Student: An aspartate on a helix of the target, bacterial 2-amino-3-ketobutyrate coenzyme A ligase, meets both a tyrosine and an arginine of this nanobody binder.

The target sequence is: MAANLASVDILEESEELVTRLRENGDFLKKELSAIGFNTGNSETPITPVIIGEAQDAKTFSAKLFENGVFATAIVFPTVPRGTARIRCMVSAAHSKNDLSLAVERFAKVGREMGIIS

The starting nanobody is: QLQLVESGGGLVQAGGSLRLSCTASGRTYMMGWFRQGPGKEREFVASISRNGSSTYYADSVKGRFTISRDNAKNTLYLQMNSLKSEDTAVYYCAKIGPYDPDQEKNVLGYVQVWGKGTRVTVSS

The predicted pose of the binder on its target:
Amino acid sequence: MAANLASVDILEESEELVTRLRENGDFLKKELSAIGFNTGNSETPITPVIIGEAQDAKTFSAKLFENGVFATAIVFPTVPRGTARIRCMVSAAHSKNDLSLAVERFAKVGREMGIIS
Amino acid sequence: QLQLVESGGGLVQAGGSLRLSCTASGRTYMMGWFRQGPGKEREFVASISRNGSSTYYADSVKGRFTISRDNAKNTLYLQMNSLKSEDTAVYYCAKIGPYDPDQEKNVLGYVQVWGKGTRVTVSS
């Protein structure tokens, strides 16, 4: 089926949103890594923050929520024991200021728990 | 900066026992012991989780060494029993950051802070 002008416009808008989402994910990954978090070696657009122990991941997630950042702890049985992590929810609508604030809150909680220096 | 200070090293005869201690000046997380023998690279000995519930040992020391921690005293321990000449090394206390053991093979890359080391010499 041949595309028309309206179909091309919709595809271009969709590509812009995907690009923005990827850019926001890359920014978050780079900033979190720079302050000492282990963001794994995955090339997927979803950035994990590796924690290890399930209870520590749950505590980290709860402290982030108290600081206005929604990030879910992923623990056994979803992932193997000893590999618990934080899944960061990033959207195309997030601004660089939104992401920078989130990075600041990750840093605060990470230092409180001794996860980073 | 976090400082880690080891103590308890010394000379001991083969078959003997020794207990190492490491006092931390600040906030810790996962902790471990590493060692570097003469002419060898630094290697993993044992690690312990933040709350002490999980411990891990190199195969060469399983059953002979016990890692423990006292978070109230901010102190890490290594009880070394049945010592052998190959246990001769400088032993280092370390703070270890989070890593994914399924995707990472070398825990050395995740050490955030090293102690200065304490020498253990096992004589035959």

How should I read its variants?

Tutor: Every structure and outcome here is a model's prediction, untested by experiment. Each variant is compared with the parent, meaning the best design so far. Numbering runs sequentially along each chain and follows no antibody scheme.

Student: The binder's Tyr110 only grazes the target's Asn38. Is the binder improved by leucine in place of Tyr110?

Tutor: It appears not; predicted binding worsens, and the starting design stays the parent. The variant has no reliable pose, and so faint an original contact does not explain the loss.

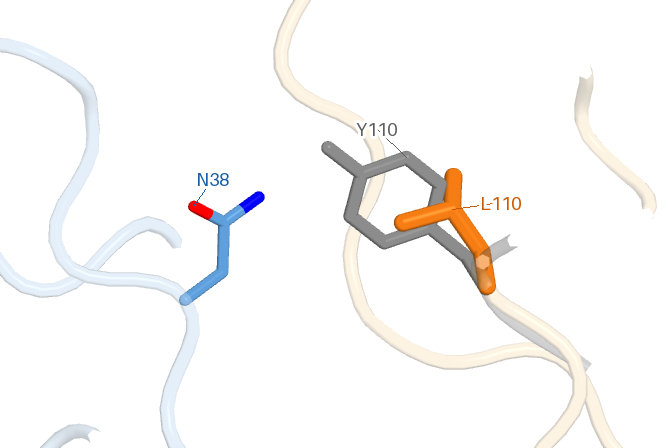
Leucine in place of Tyr110 near the target's Asn38, with the old side chain gray, the new one orange and the target's residues blue. Throughout, dashed lines are the polar contacts of just the one model drawn; the description keeps to bonds found in a majority of the models.

Student: The binder's Arg50 forms a salt bridge with that helical aspartate, Asp56. Is the version with tyrosine in place of Arg50 a better binder than the parent?

Tutor: No, it is predicted to be far poorer, and its placement is uncertain. Tyrosine is neutral, so losing the charge pair is a likely cause.

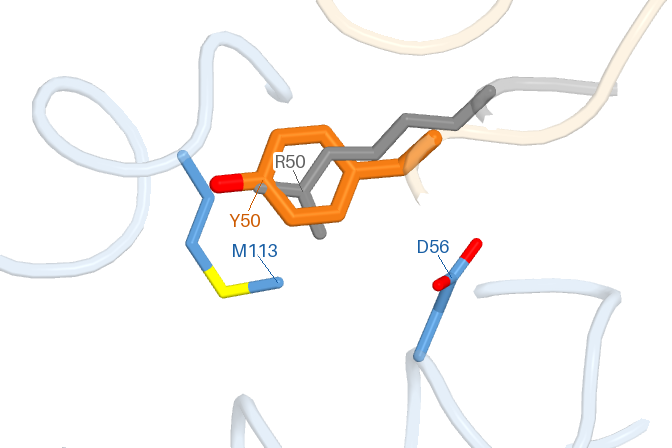
Tyrosine in place of Arg50, with the target's Asp56 and Met113.

Student: The binder's Pro98 rests against the target's Ile50, Ile51 and Ile115, and its backbone hydrogen-bonds to Asn38. The binder's Asp100 lies against the target's Ile50 and Thr83 and pairs with Arg85. What do leucine in place of Pro98 and asparagine in place of Asp100 do to affinity?

Tutor: They lower predicted affinity sharply, leaving no dependable pose. Leucine may fit poorly among the isoleucines, and asparagine cannot form the salt bridge, but their effects cannot be separated.

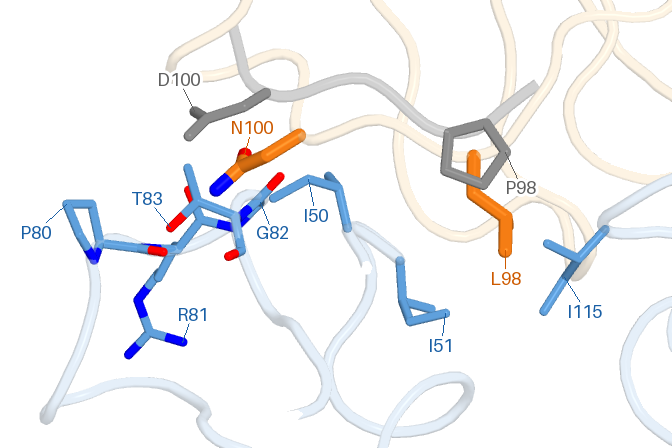
Leucine in place of Pro98 and asparagine in place of Asp100, overlaid on the parent's pose near the target's Ile50, Ile51, Thr83 and Ile115.

Student: The binder's Lys95 hydrogen-bonds to the backbone of the target's Gly114. True or false: histidine in place of Lys95 changes binding very little.

Tutor: False; modelled binding deteriorates greatly. No trustworthy pose emerges. Histidine is shorter and mostly uncharged, so it probably cannot replace lysine's reach to that backbone.

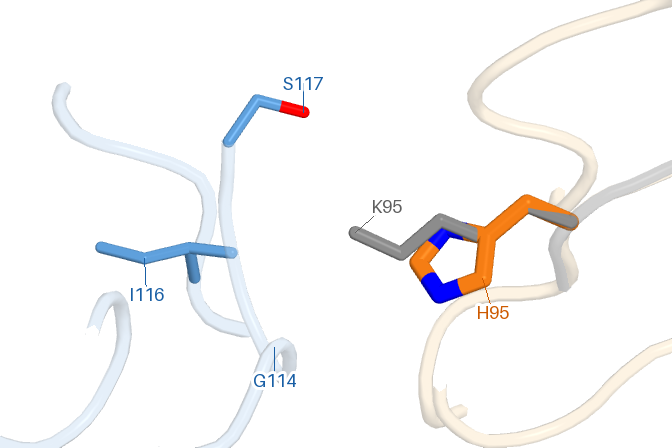
Histidine in place of Lys95, overlaid on the parent's pose beside the target's Gly114, Ile116 and Ser117.

Student: The binder's Asn51 has no lasting contact with the target. What happens to binding with serine in place of Asn51?

Tutor: It is predicted to improve greatly, and this variant becomes the parent. Ser51 hydrogen-bonds to the target's Glu53 through both backbone and side chain. Glu53 also gains a hydrogen bond from the binder's Ser49, plus a backbone hydrogen bond and a salt bridge from Arg50. Meanwhile the binder's Ser54 lets go of Glu53, and its Pro101 leaves the target's Thr83. The smaller serine plausibly lets the loop close around the carboxylate.

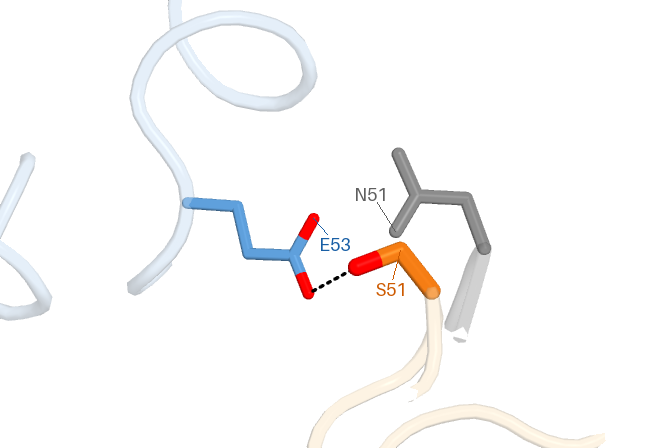
Serine in place of Asn51, with the target's Glu53.

Student: The binder's Pro98 sits on the target's isoleucines and bonds to Asn38, while its neighbor Tyr99 only brushes the target's Asn38 and Ile50. Do phenylalanine in place of Pro98 and leucine in place of Tyr99 help or hurt?

Tutor: They hurt predicted binding badly, and the pose becomes uncertain. Phenylalanine may be too bulky for proline's place, though the leucine could also be responsible.

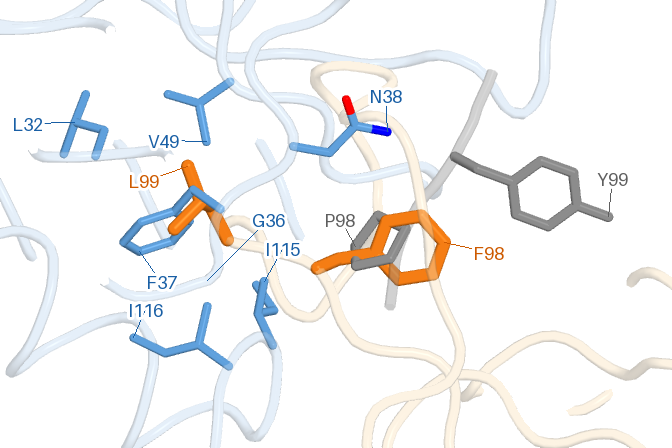
Phenylalanine in place of Pro98 and leucine in place of Tyr99, overlaid on the parent's pose near the target's Phe37, Asn38 and Ile115.

Student: The binder's Ser49 lies against the target's Glu53 and hydrogen-bonds to it. Is the binder improved by histidine in place of Ser49?

Tutor: It appears not; computed binding is far worse, with no convincing pose. The ring probably crowds the loop around the glutamate.

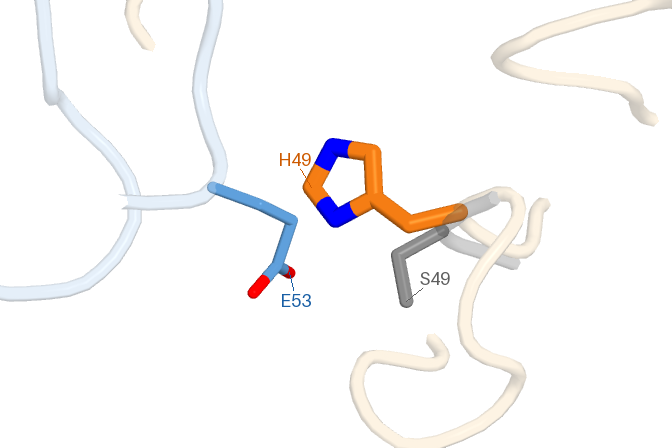
Histidine in place of Ser49, with the target's Glu53.

Student: In this parent, Tyr110 still only skims the target's Asn38. Does leucine in place of Tyr110 make a better binder here?

Tutor: No, it is predicted to be a much poorer one. It cannot be placed reliably, and again the contacts offer no explanation.

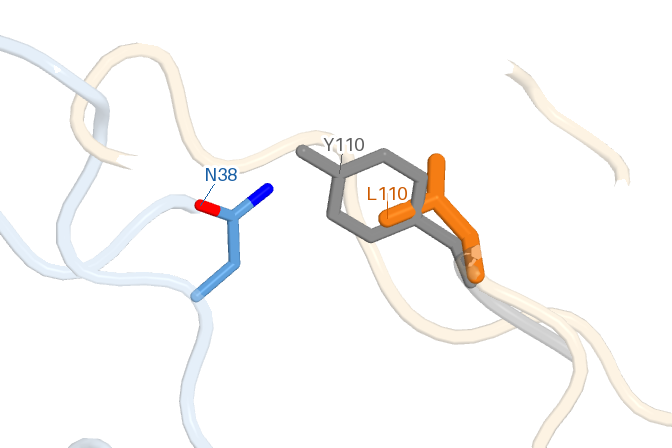
Leucine in place of Tyr110, overlaid on the parent's pose beside the target's Asn38.

Student: The binder's Glu104 has marginal contact with the target's Asn41. What does isoleucine in place of Glu104 do to affinity?

Tutor: It raises predicted affinity, and the edit is carried forward. Ile104 has no persistent contact itself. Relative to the parent, however, the binder's Gln103 gains a hydrogen bond to the target's Asn38, and the binder's Asp100 and Pro101 gain packing against the target's Ile50 and Thr83, respectively. The benefit seems indirect, perhaps through loop shape.

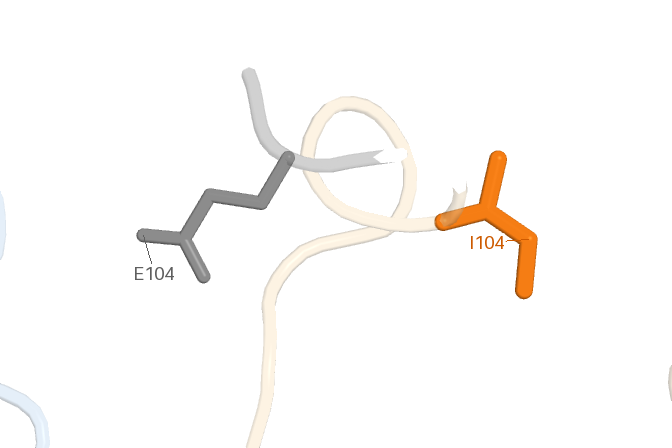
Isoleucine in place of Glu104, with the old binder overlaid on the new pose.

Student: The binder's Lys105 has no regular partner on the target, and its Tyr110 now rests against the target's Asn38. True or false: proline in place of Lys105, with leucine in place of Tyr110, changes binding very little.

Tutor: True, as predicted here, so the parent stays. Pro105 finds no regular partner either, and Leu110 scarcely reaches Asn38. Proline or the inherited Ile104 might offset the leucine's earlier cost, but the contacts do not settle it.

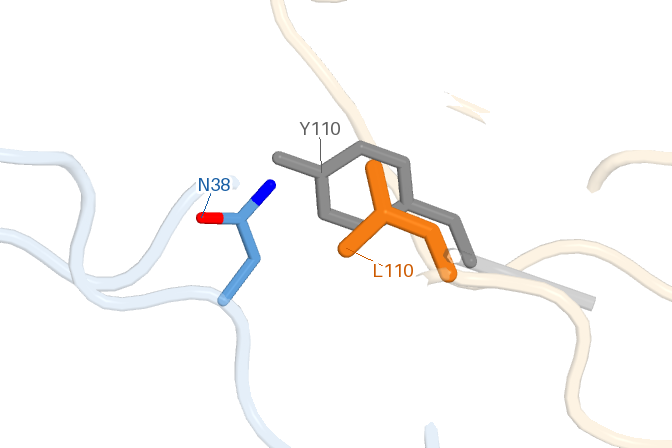
Leucine in place of Tyr110, with the target's Asn38.

Student: The binder's Tyr29 hydrogen-bonds to the target's Asp56 and Ile51 backbone, and nestles against Asp56, Gly114 and Ile115. What happens with glycine in place of Tyr29?

Tutor: Modelled binding gets much weaker, and no clear pose remains. Glycine removes both ring and hydroxyl, probably costing packing and hydrogen bonds together.

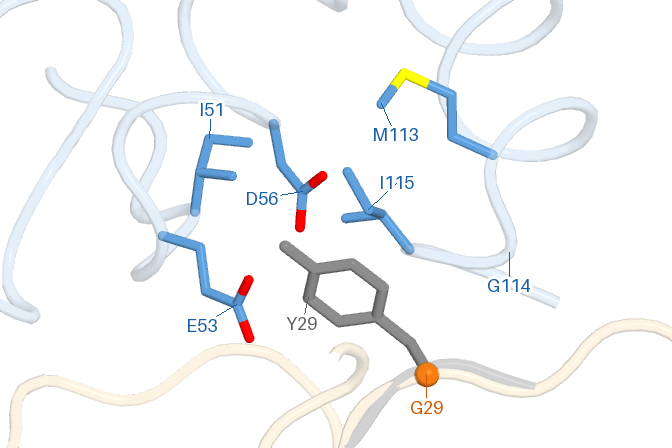
Glycine in place of Tyr29, overlaid on the parent's pose near the target's Ile51, Asp56, Gly114 and Ile115.

Student: The binder's Gly97 lightly touches the target's Ile115, and its Tyr110 leans on the target's Asn38. Do alanine in place of Gly97 and phenylalanine in place of Tyr110 help or hurt?

Tutor: They help predicted binding, and both join the parent. Ala97 grazes the target's Gly36, Phe110 keeps the packing on Asn38, and the binder's Lys95 gains a hydrogen bond to the target's Ser117. Alanine may stiffen the loop while phenylalanine preserves the ring, but neither can be credited alone.

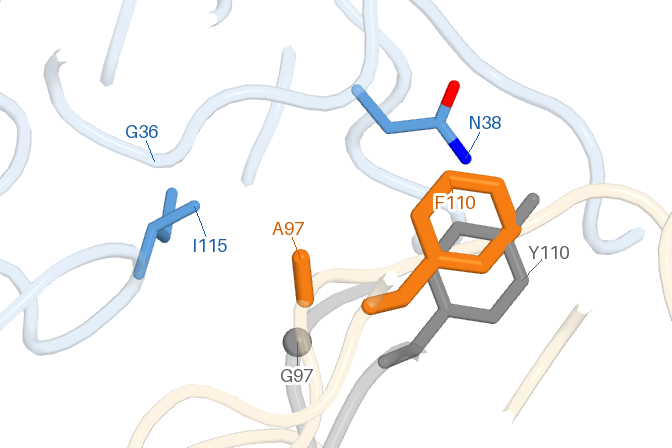
Alanine in place of Gly97 and phenylalanine in place of Tyr110, with the target's Gly36, Asn38 and Ile115.

Student: The binder's Pro98 still meets the target's Asn38 and isoleucines, and its Asp100 meets the target's Ile50, Thr83 and Arg85. Is the binder improved by alanine in place of Pro98 and glutamate in place of Asp100?

Tutor: It appears not; predicted binding worsens. Glu100 keeps the aspartate's contacts, and Ala98 keeps the proline's except for the target's Ile115. That lost packing, a looser loop or the longer acid could each contribute.

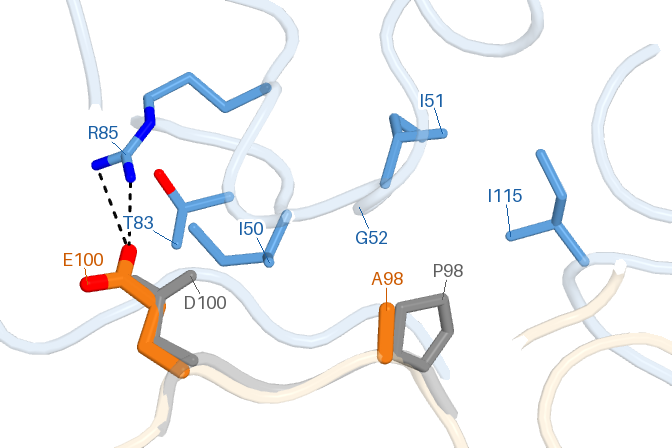
Alanine in place of Pro98 and glutamate in place of Asp100, with the target's Ile50, Ile51, Thr83, Arg85 and Ile115.

Student: The parent keeps those Pro98 contacts, and its Gln112 hydrogen-bonds to the target's backbone at Gly36 and Ile115. Is the version with tyrosine in place of Pro98 and glutamate in place of Gln112 a better binder?

Tutor: No, it is expected to be far poorer, and it lacks a credible pose. Tyrosine may crowd the isoleucines, and charged glutamate cannot donate hydrogen bonds to backbone carbonyls. Either could be responsible.

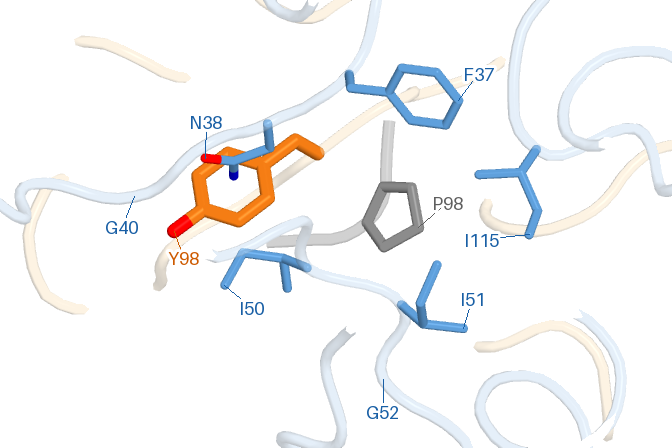
Tyrosine in place of Pro98, overlaid on the parent's pose near the target's Asn38, Ile50, Ile51 and Ile115.

Student: The binder's Arg50 now forms salt bridges with the target's Glu53 and Asp56, lies against Asp56 and bonds to Glu53 through its own backbone. What does tyrosine in place of Arg50 do to affinity here?

Tutor: It lowers computed affinity steeply, again without a reliable pose. A neutral ring is probably a poor substitute for a positive charge between these acids.

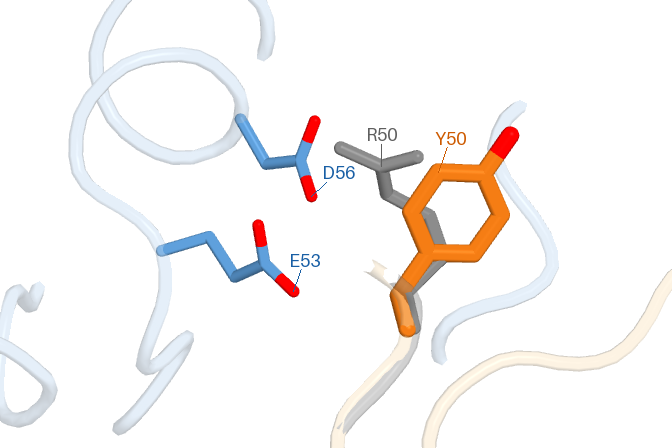
Tyrosine in place of Arg50, overlaid on the parent's pose beside the target's Glu53 and Asp56.

Student: The binder's Ser49 touches and hydrogen-bonds to the target's Glu53, and its Gln103 bonds to the target's Asn38. True or false: asparagine in place of Ser49, with tyrosine in place of Gln103, changes binding very little.

Tutor: False; predicted binding deteriorates severely. Those hydrogen bonds vanish, with Asn49 only brushing the target's Glu53 and Tyr103 its Asn41. The binder's Asp100 also loses its packing against the target's Ile50 and Thr83. Either larger side chain may displace its loop.

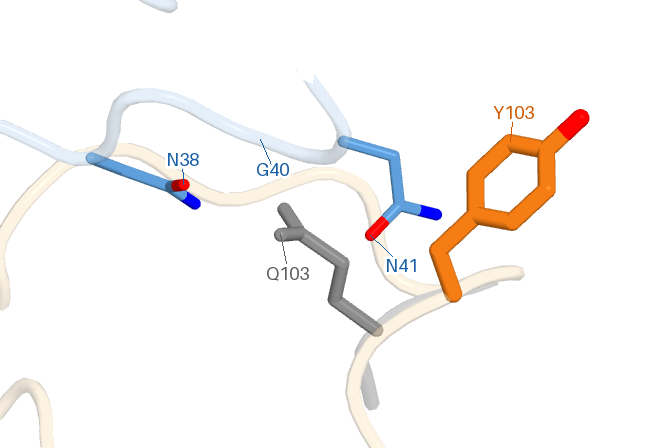
Tyrosine in place of Gln103, with the target's Asn38, Gly40 and Asn41.

Student: Which design ranks best overall?

Tutor: The one with serine in place of Asn51, alanine in place of Gly97, isoleucine in place of Glu104 and phenylalanine in place of Tyr110. It is predicted to bind far better than the start, with a confidently modelled interface.

Its sequence is: QLQLVESGGGLVQAGGSLRLSCTASGRTYMMGWFRQGPGKEREFVASISRSGSSTYYADSVKGRFTISRDNAKNTLYLQMNSLKSEDTAVYYCAKIAPYDPDQIKNVLGFVQVWGKGTRVTVSS

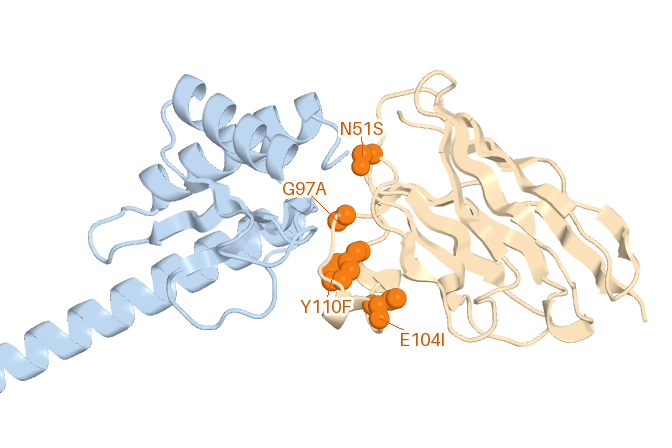
The whole final complex, with the target pale blue, the binder pale orange and the side chains that differ from the start as orange spheres.

Student: What does this target want from a binder?

Tutor: At the target's acidic Glu53 and Asp56, the predictions favor small hydroxyl side chains at binder positions 49 and 51, a positive arginine at 50, and tyrosine's ring and hydroxyl at 29. They favor compact Pro98 on the target's isoleucines and acidic Asp100 beside its Arg85, although those binder positions change only in paired edits.

Along the target's backbone near the chain end, they favor hydrogen-bond donors: the binder's Lys95, Gln112 and Arg27, the last of which is never varied. The target's Asn38 takes a hydrogen bond from the binder's Gln103 and packing from a ring at 110, while Ile104 and possibly Ala97 seem to help the binder indirectly.

The predictions weigh against larger side chains at binder positions 49 and 98, giving up the long, positive side chains at 50 and 95, and stripping away Tyr29.